Editing a minibinder against LptA

The target was the lipopolysaccharide transport periplasmic protein LptA from Gammaproteobacteria.

Target sequence: MSCYWLALLLVWPAVASAELRLHVDKNRIGFVQAYLENAGDAPLTVVTGNLRYQQQGDRVEIVPEQPVWSRSDGDVLLKGSLLTYAPVTLRPGEITFLQNPNIRVVAKEVVYTIPENWAALQGTWSGSTSVSLKLR

Starting binder sequence: MRFTEAEASRLENALNAVVERSARPGGHLSPAAERELDRIIINAVARRYGITRREAREILRAAEREDLFSFEEFNDIAEREYRRIRRRRR

Here is the predicted structure of the unmutated complex.
Amino acid sequence: MSCYWLALLLVWPAVASAELRLHVDKNRIGFVQAYLENAGDAPLTVVTGNLRYQQQGDRVEIVPEQPVWSRSDGDVLLKGSLLTYAPVTLRPGEITFLQNPNIRVVAKEVVYTIPENWAALQGTWSGSTSVSLKLR
Amino acid sequence: MRFTEAEASRLENALNAVVERSARPGGHLSPAAERELDRIIINAVARRYGITRREAREILRAAEREDLFSFEEFNDIAEREYRRIRRRRR
Repeated sequence: MSCYWLALLLVWPAVASAELRLHVDKNRIGFVQAYLENAGDAPLTVVTGNLRYQQQGDRVEIVPEQPVWSRSDGDVLLKGSLLTYAPVTLRPGEITFLQNPNIRVVAKEVVYTIPENWAALQGTWSGSTSVSLKLR
Repeated sequence: MRFTEAEASRLENALNAVVERSARPGGHLSPAAERELDRIIINAVARRYGITRREAREILRAAEREDLFSFEEFNDIAEREYRRIRRRRR
């Protein structure tokens, strides 16, 4: 019976600690700001610069720039370029602003996505987080 | 008389630079950073229209009463309020 309770304790802790939230706000003259929040309980390394903002109708996707590469095998990402992405290690409750946001206010949804294969080489958080924007 | 695209981009970049270097853990800008943002906006408006910083603040307060969703809306409001200020000076 006591081993059962240990197994229950192990079930809850592993993943809840790595929650990243995206926020998008406008300033008082209508320029858009975007920032990431570590809403979990463990440090996260996120990238804030060299991001591509892709407009797709009423959706904006924010992804790290992946340079057009040589044709060797298409899947090889170069390690050692992380500094060009302005990495930040966020402790729980900390935020960081994204550099040079390019978000049209008419967008209904903004998504920040770090591909797993890219993140594994760079040692960053991976996944996807989104926020819905109010329409006027 | 409106902010051009180039002027809007330079203003946006200046504001973003303050935000990027001033953000603190916990998601808040310091009071000093907030004052710097205000100063940059007020100076840009005053320069664009050849008005005093006090008059630029009037424009900014008028814009704040609107629920702006773009800088182009600010551009529209600022031009409207500048015309009001110019008429008052007579």

All structures and effects on binding were computed, not measured, and reflect how a structure prediction model judged each interface.

The first mutant, L15W, ranked lower than the starting design, which remained the reference, meaning the best design so far. In binder helix 1, Leu15 had rested against target Phe31. Tryptophan lay against target Asn27 and Gln33 instead, while binder Glu20 picked up contact with target Phe97. Exchanging a nonpolar partner for polar ones may have been a poor trade.

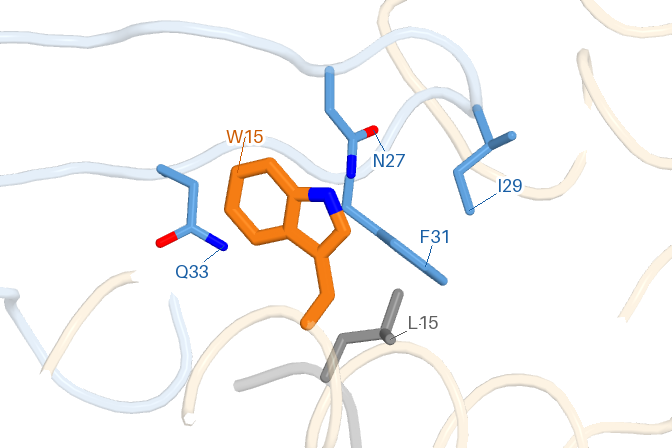
The L15W edit with target Asn27, Ile29, Phe31 and Gln33, showing the old side chain in gray, the new one in orange and target residues in blue. Throughout, dashed lines are the polar contacts of just the one model drawn; the text goes by what most predictions agree on, which may be fewer bonds.

H28P was predicted to be neutral, and the reference stayed the same. His28, in a binder loop, had only grazed target Ile95, and proline made no consistent contact with the target. There seems to have been little to lose here.

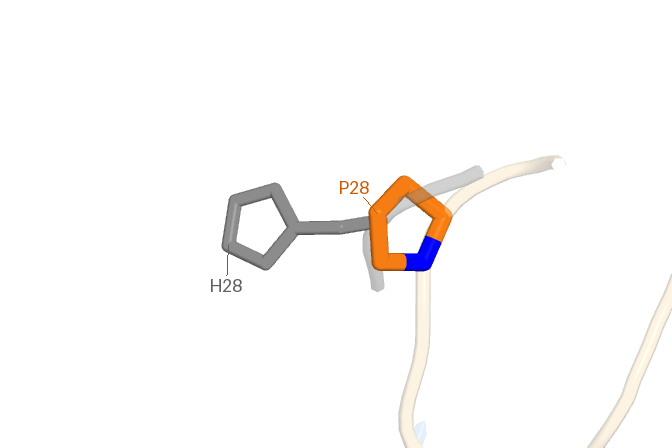
The H28P edit, with no target residue near enough to be drawn.

Predicted affinity decreased sharply with F74V. Phe74, in binder helix 4, had packed against target Ile29, and with valine the binder could no longer be placed reliably on the target. The much shorter side chain probably could not fill the space occupied by the ring.

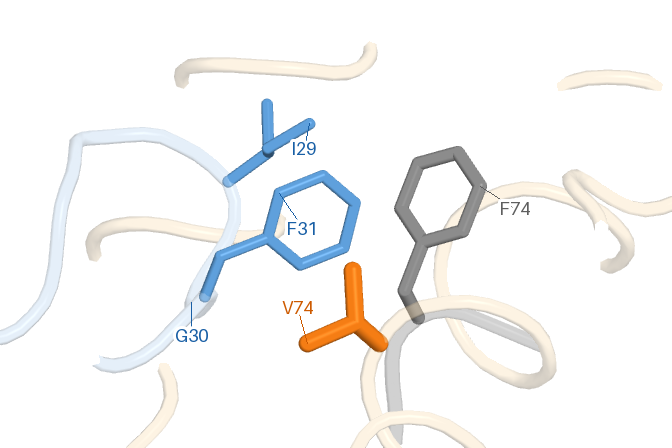
The F74V edit with target Ile29, Gly30 and Phe31.

F74Y was computed to be strongly unfavorable. Tyrosine kept the aromatic ring that had met target Ile29 and added only a hydroxyl, yet the mutant gave no dependable model of the complex. Together with valine, this suggested that the site needed both the size and the nonpolar tip of phenylalanine.

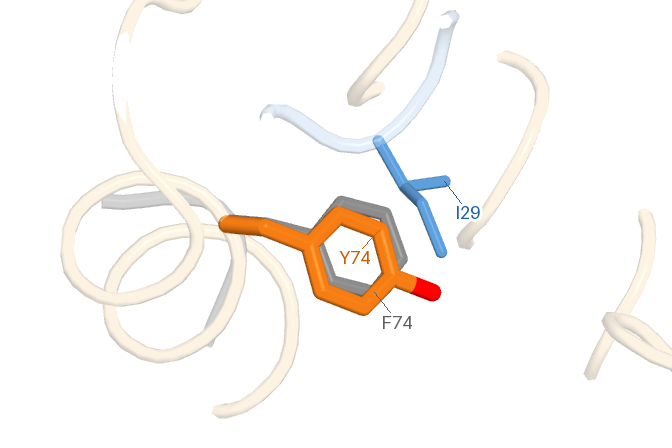
The F74Y edit beside target Ile29.

The predicted effect of E73Q was probably negative. Glu73, in binder helix 4, had formed a salt bridge with target Arg136, whereas the neutral glutamine found no lasting partner on the target. Binder Phe69 also lost contact with that arginine, although binder Leu68 gained contact with target Gly30. The charge may have helped hold the target's C-terminal end against the binder.

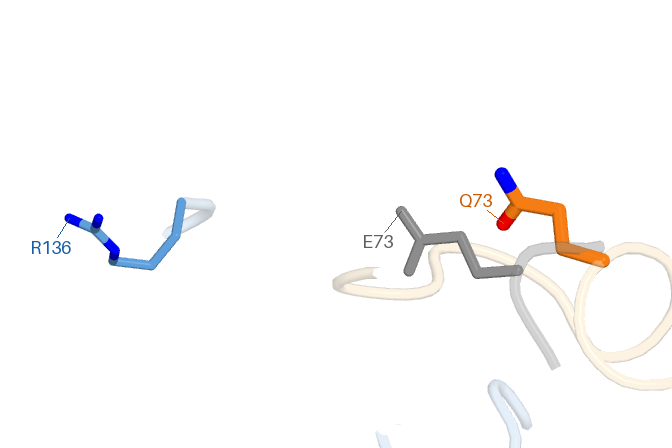
The E73Q edit beside target Arg136.

The A8W mutant ranked far lower than the reference. Ala8, in binder helix 1, had sat just within reach of target Phe31, and with tryptophan the binding mode became uncertain. A light contact need not mean spare room, and the bulky ring may have crowded the interface or the binder's own helices.

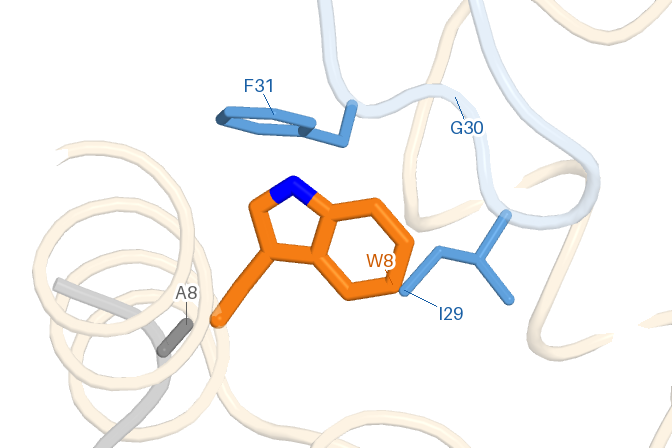
The A8W edit with target Ile29, Gly30 and Phe31.

I41A was predicted to be deleterious. Ile41, in binder helix 2, had leaned on target Ile29, but alanine only brushed target Arg28 and Ile29, and the binder shifted. Binder Leu11 and Leu68 lost their packing on target Phe31 and Ile29, respectively, and binder Glu64 lost its salt bridge to target Arg28. New contacts from binder Leu15, Glu20 and Glu34 apparently did not compensate, suggesting that isoleucine helped seat the binder.

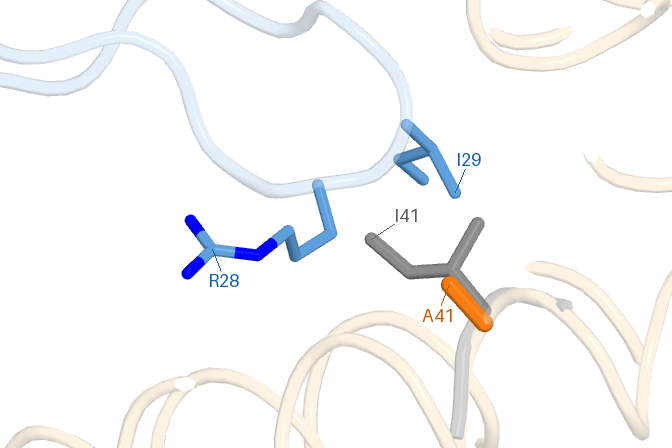
The I41A edit with target Arg28 and Ile29, the old binder overlaid on the new pose.

L11P caused a large decrease in predicted affinity. Leu11, in binder helix 1, had contacted both target Ile29 and Phe31, and the mutant had no trustworthy docked arrangement. Proline lacks the backbone amide hydrogen that a helix uses for hydrogen bonding, so it may have distorted the helix as well as removing hydrophobic contact.

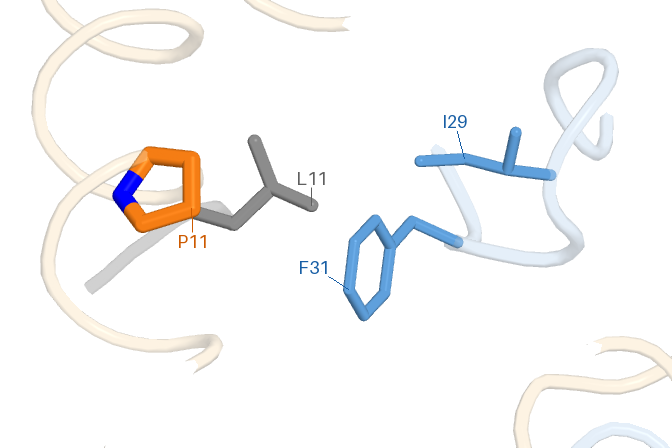
The L11P edit with target Ile29 and Phe31, the mutant overlaid on the earlier design's pose.

For L15N, the predicted effect was negative. Asparagine formed a hydrogen bond to target Asn27 in place of leucine's packing on target Phe31. Tryptophan had given up the same contact, so both mutants suggested that a medium-sized aliphatic side chain suited this position, and that a new hydrogen bond need not repay lost packing.

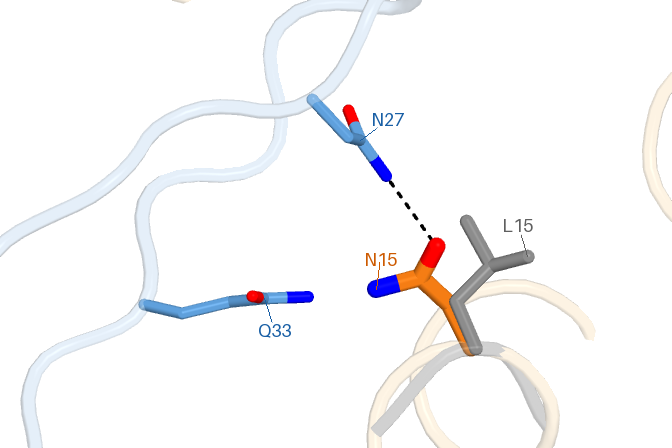
The L15N edit with target Asn27 and Gln33, the old binder overlaid on the new pose.

With L29V, predicted affinity increased greatly, and this mutant became the reference. Neither leucine nor valine at this binder loop position kept in contact with the target. Elsewhere, binder Glu12 gained a hydrogen bond to target Gln33, binder Glu20 gained one to the backbone of target Phe97, and binder Leu15 met target Ile29, while binder Leu11 left target Phe31. The smaller, branched residue may have altered how helix 1 settled, but the contacts did not reveal how.

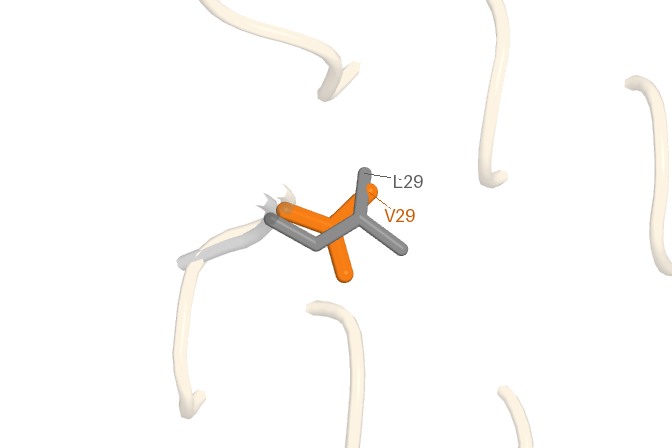
The L29V edit, with the old binder overlaid on the new pose and no target residue near enough to be drawn.

E64L, made on the reference now carrying Val29, was computed to be highly unfavorable. Glu64, in binder helix 3, had formed a salt bridge with target Arg28. Leucine still touched the arginine but could not balance its charge, and binder Ile41 lost its own contact with that residue. Nonpolar contact appeared to be a poor substitute for the ion pair.

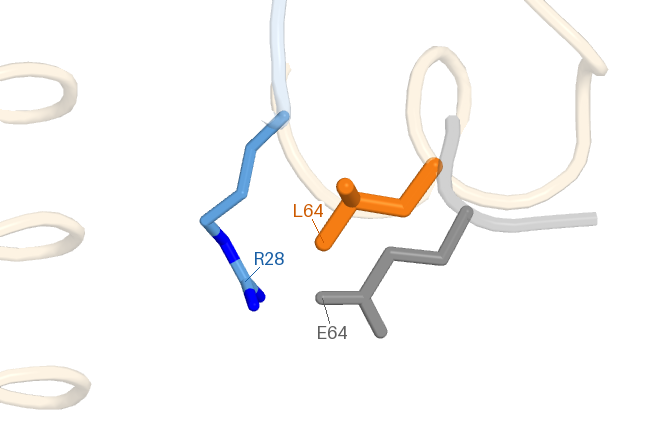
The E64L edit beside target Arg28.

N16V ranked much lower than the reference. Asn16, in binder helix 1, had hydrogen bonded to target Gln33 while lying against target Phe97, and valine kept only the packing. The hydrogen bonds and the Leu15 contact that the binder had gained with L29V also disappeared. Binder Leu11 and Leu15 returned to target Phe31, and binder Leu60 met target Arg28, but this packing apparently could not replace the polar network.

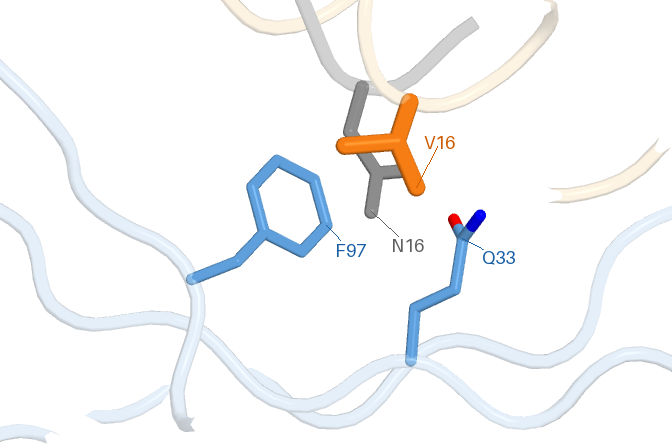
The N16V edit with target Gln33 and Phe97.

L37Q decreased predicted affinity. At this position in binder helix 2, both leucine and glutamine made only marginal contact with target Arg28, so the contacts did not explain the result. One possibility is that leucine supported the binder's own fold.

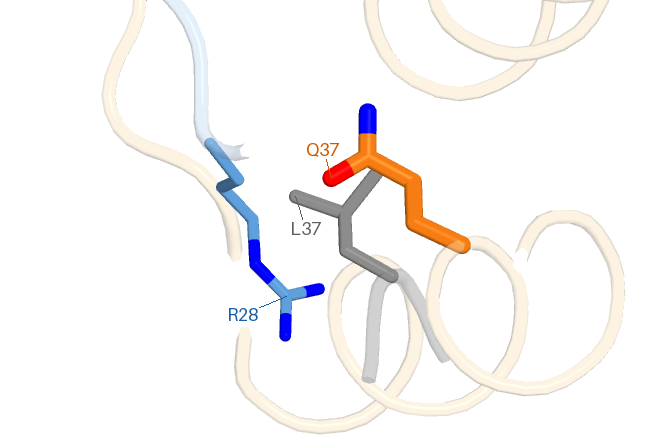
The L37Q edit beside target Arg28.

A23V was predicted to be strongly deleterious. Ala23, in a binder loop, had sat against target Ile95, and valine did too. However, the hydrogen bonds from binder Glu12 to target Gln33 and from binder Glu20 to the target Phe97 backbone were lost, as was the contact of binder Ile41 with target Arg28. The extra bulk may have wedged apart closely fitting surfaces.

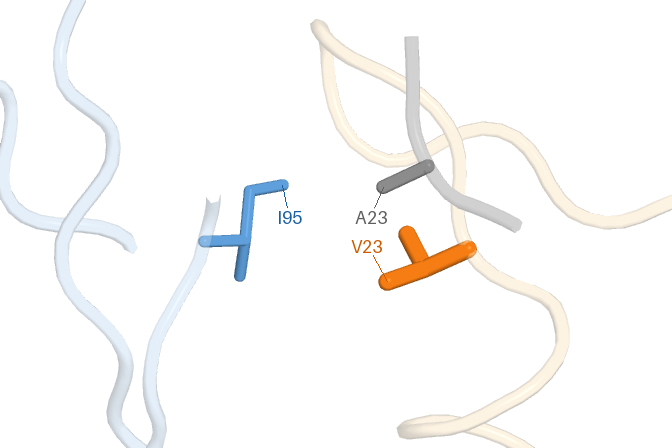
The A23V edit beside target Ile95.

E12Q was predicted to be beneficial, and it joined L29V in the new reference. Glu12, in binder helix 1, had packed against target Phe31 and hydrogen bonded to target Gln33. Glutamine kept both interactions, adding packing on Gln33 and a hydrogen bond to target Asn102. An amide can donate as well as accept hydrogen bonds, which probably suited these neutral polar partners better than a carboxylate did.

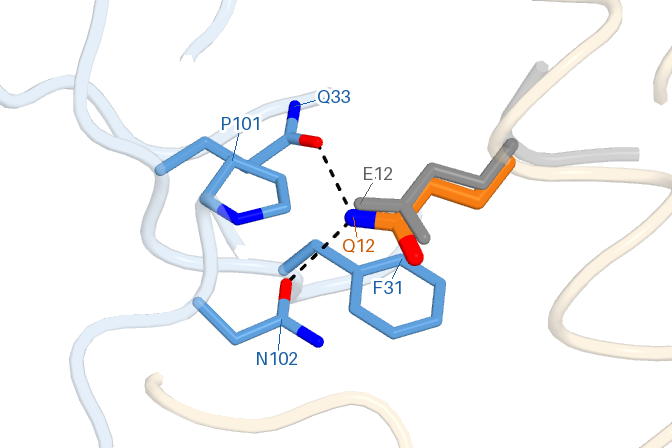
The E12Q edit with target Phe31, Gln33, Pro101 and Asn102.

The predicted effect of F71M was strongly negative. Phe71, in binder helix 4, had spanned target Ile29 and Phe31, and with methionine no convincing placement of the binder emerged. Methionine is hydrophobic but flexible, so the flat, rigid ring was probably what fitted this patch.

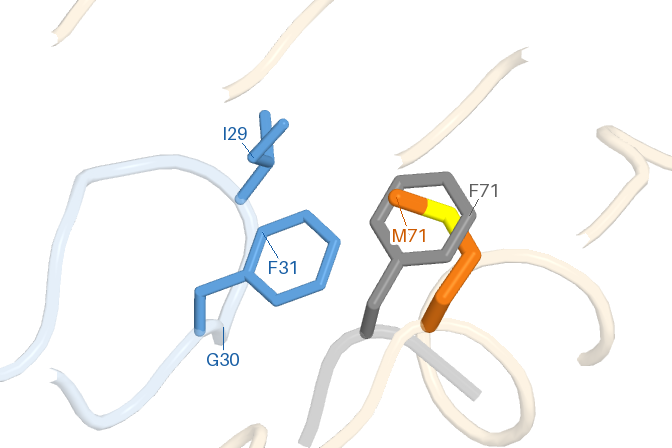
The F71M edit with target Ile29, Gly30 and Phe31, the mutant overlaid on the earlier design's pose.

D38I ranked far lower than the reference. In binder helix 2, the salt bridge from Asp38 to target Arg28 gave way to simple packing by isoleucine. Binder Gln12 traded its hydrogen bonds to target Gln33 and Asn102 for one to target Asn27, and binder Glu20 lost its bond to target Thr96. Binder Glu34 formed a replacement salt bridge with the arginine without rescuing the mutant, suggesting that the location of the charge mattered.

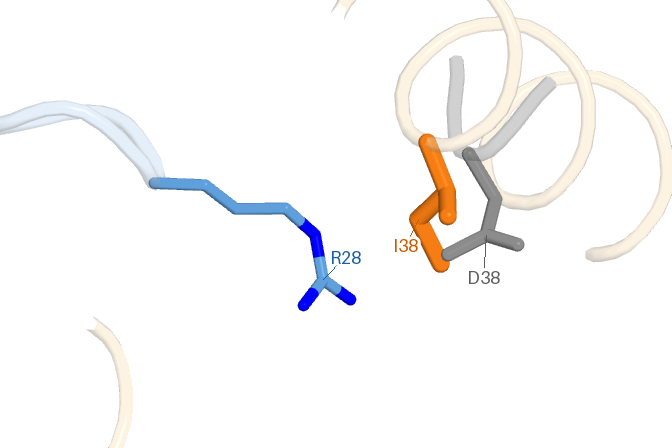
The D38I edit beside target Arg28.

The best design overall carried L29V and E12Q. It ranked far higher than the starting design, and its interface was predicted with confidence.

Final binder sequence: MRFTEAEASRLQNALNAVVERSARPGGHVSPAAERELDRIIINAVARRYGITRREAREILRAAEREDLFSFEEFNDIAEREYRRIRRRRR

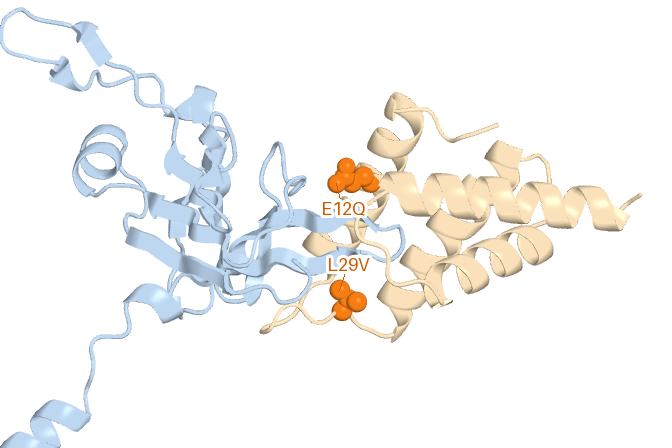
The whole final complex, with the target in pale blue, the binder in pale orange and the side chains that differ from the start as orange spheres.

The predictions favored a binder that surrounded target Ile29 and neighboring Phe31 with closely fitted hydrophobic side chains. Binder Leu11, Leu15, Ile41, Leu68, Phe71 and Phe74 all met Ile29 in the final design, and Phe71 also reached Phe31. Shape appeared to matter alongside hydrophobicity: among the residues tried, phenylalanine was preferred at 71 and 74, leucine at 11 and 15, and isoleucine at 41.

Beside that patch, the predictions favored acidic partners for target Arg28, supplied by binder Asp38 and Glu64. Binder Glu73 was probably worth keeping, although its salt bridge was not among the final contacts. Binder Asp67 paired with target Lys26 but was never edited. Along helix 1, the favored residues were the amides Gln12 and Asn16 facing target Gln33, with binder Glu20 bonding to target Thr96 and the Phe97 backbone. In the following binder loop, alanine was preferred at 23, against target Ile95, and valine at 29, where the benefit seemed indirect.

The predictions argued against added bulk at binder positions 8, 15 and 23, proline at 11, polar replacements at 15, 37 and 74, and hydrophobic replacements for the side chains that formed salt bridges at 38 and 64 or a hydrogen bond at 16.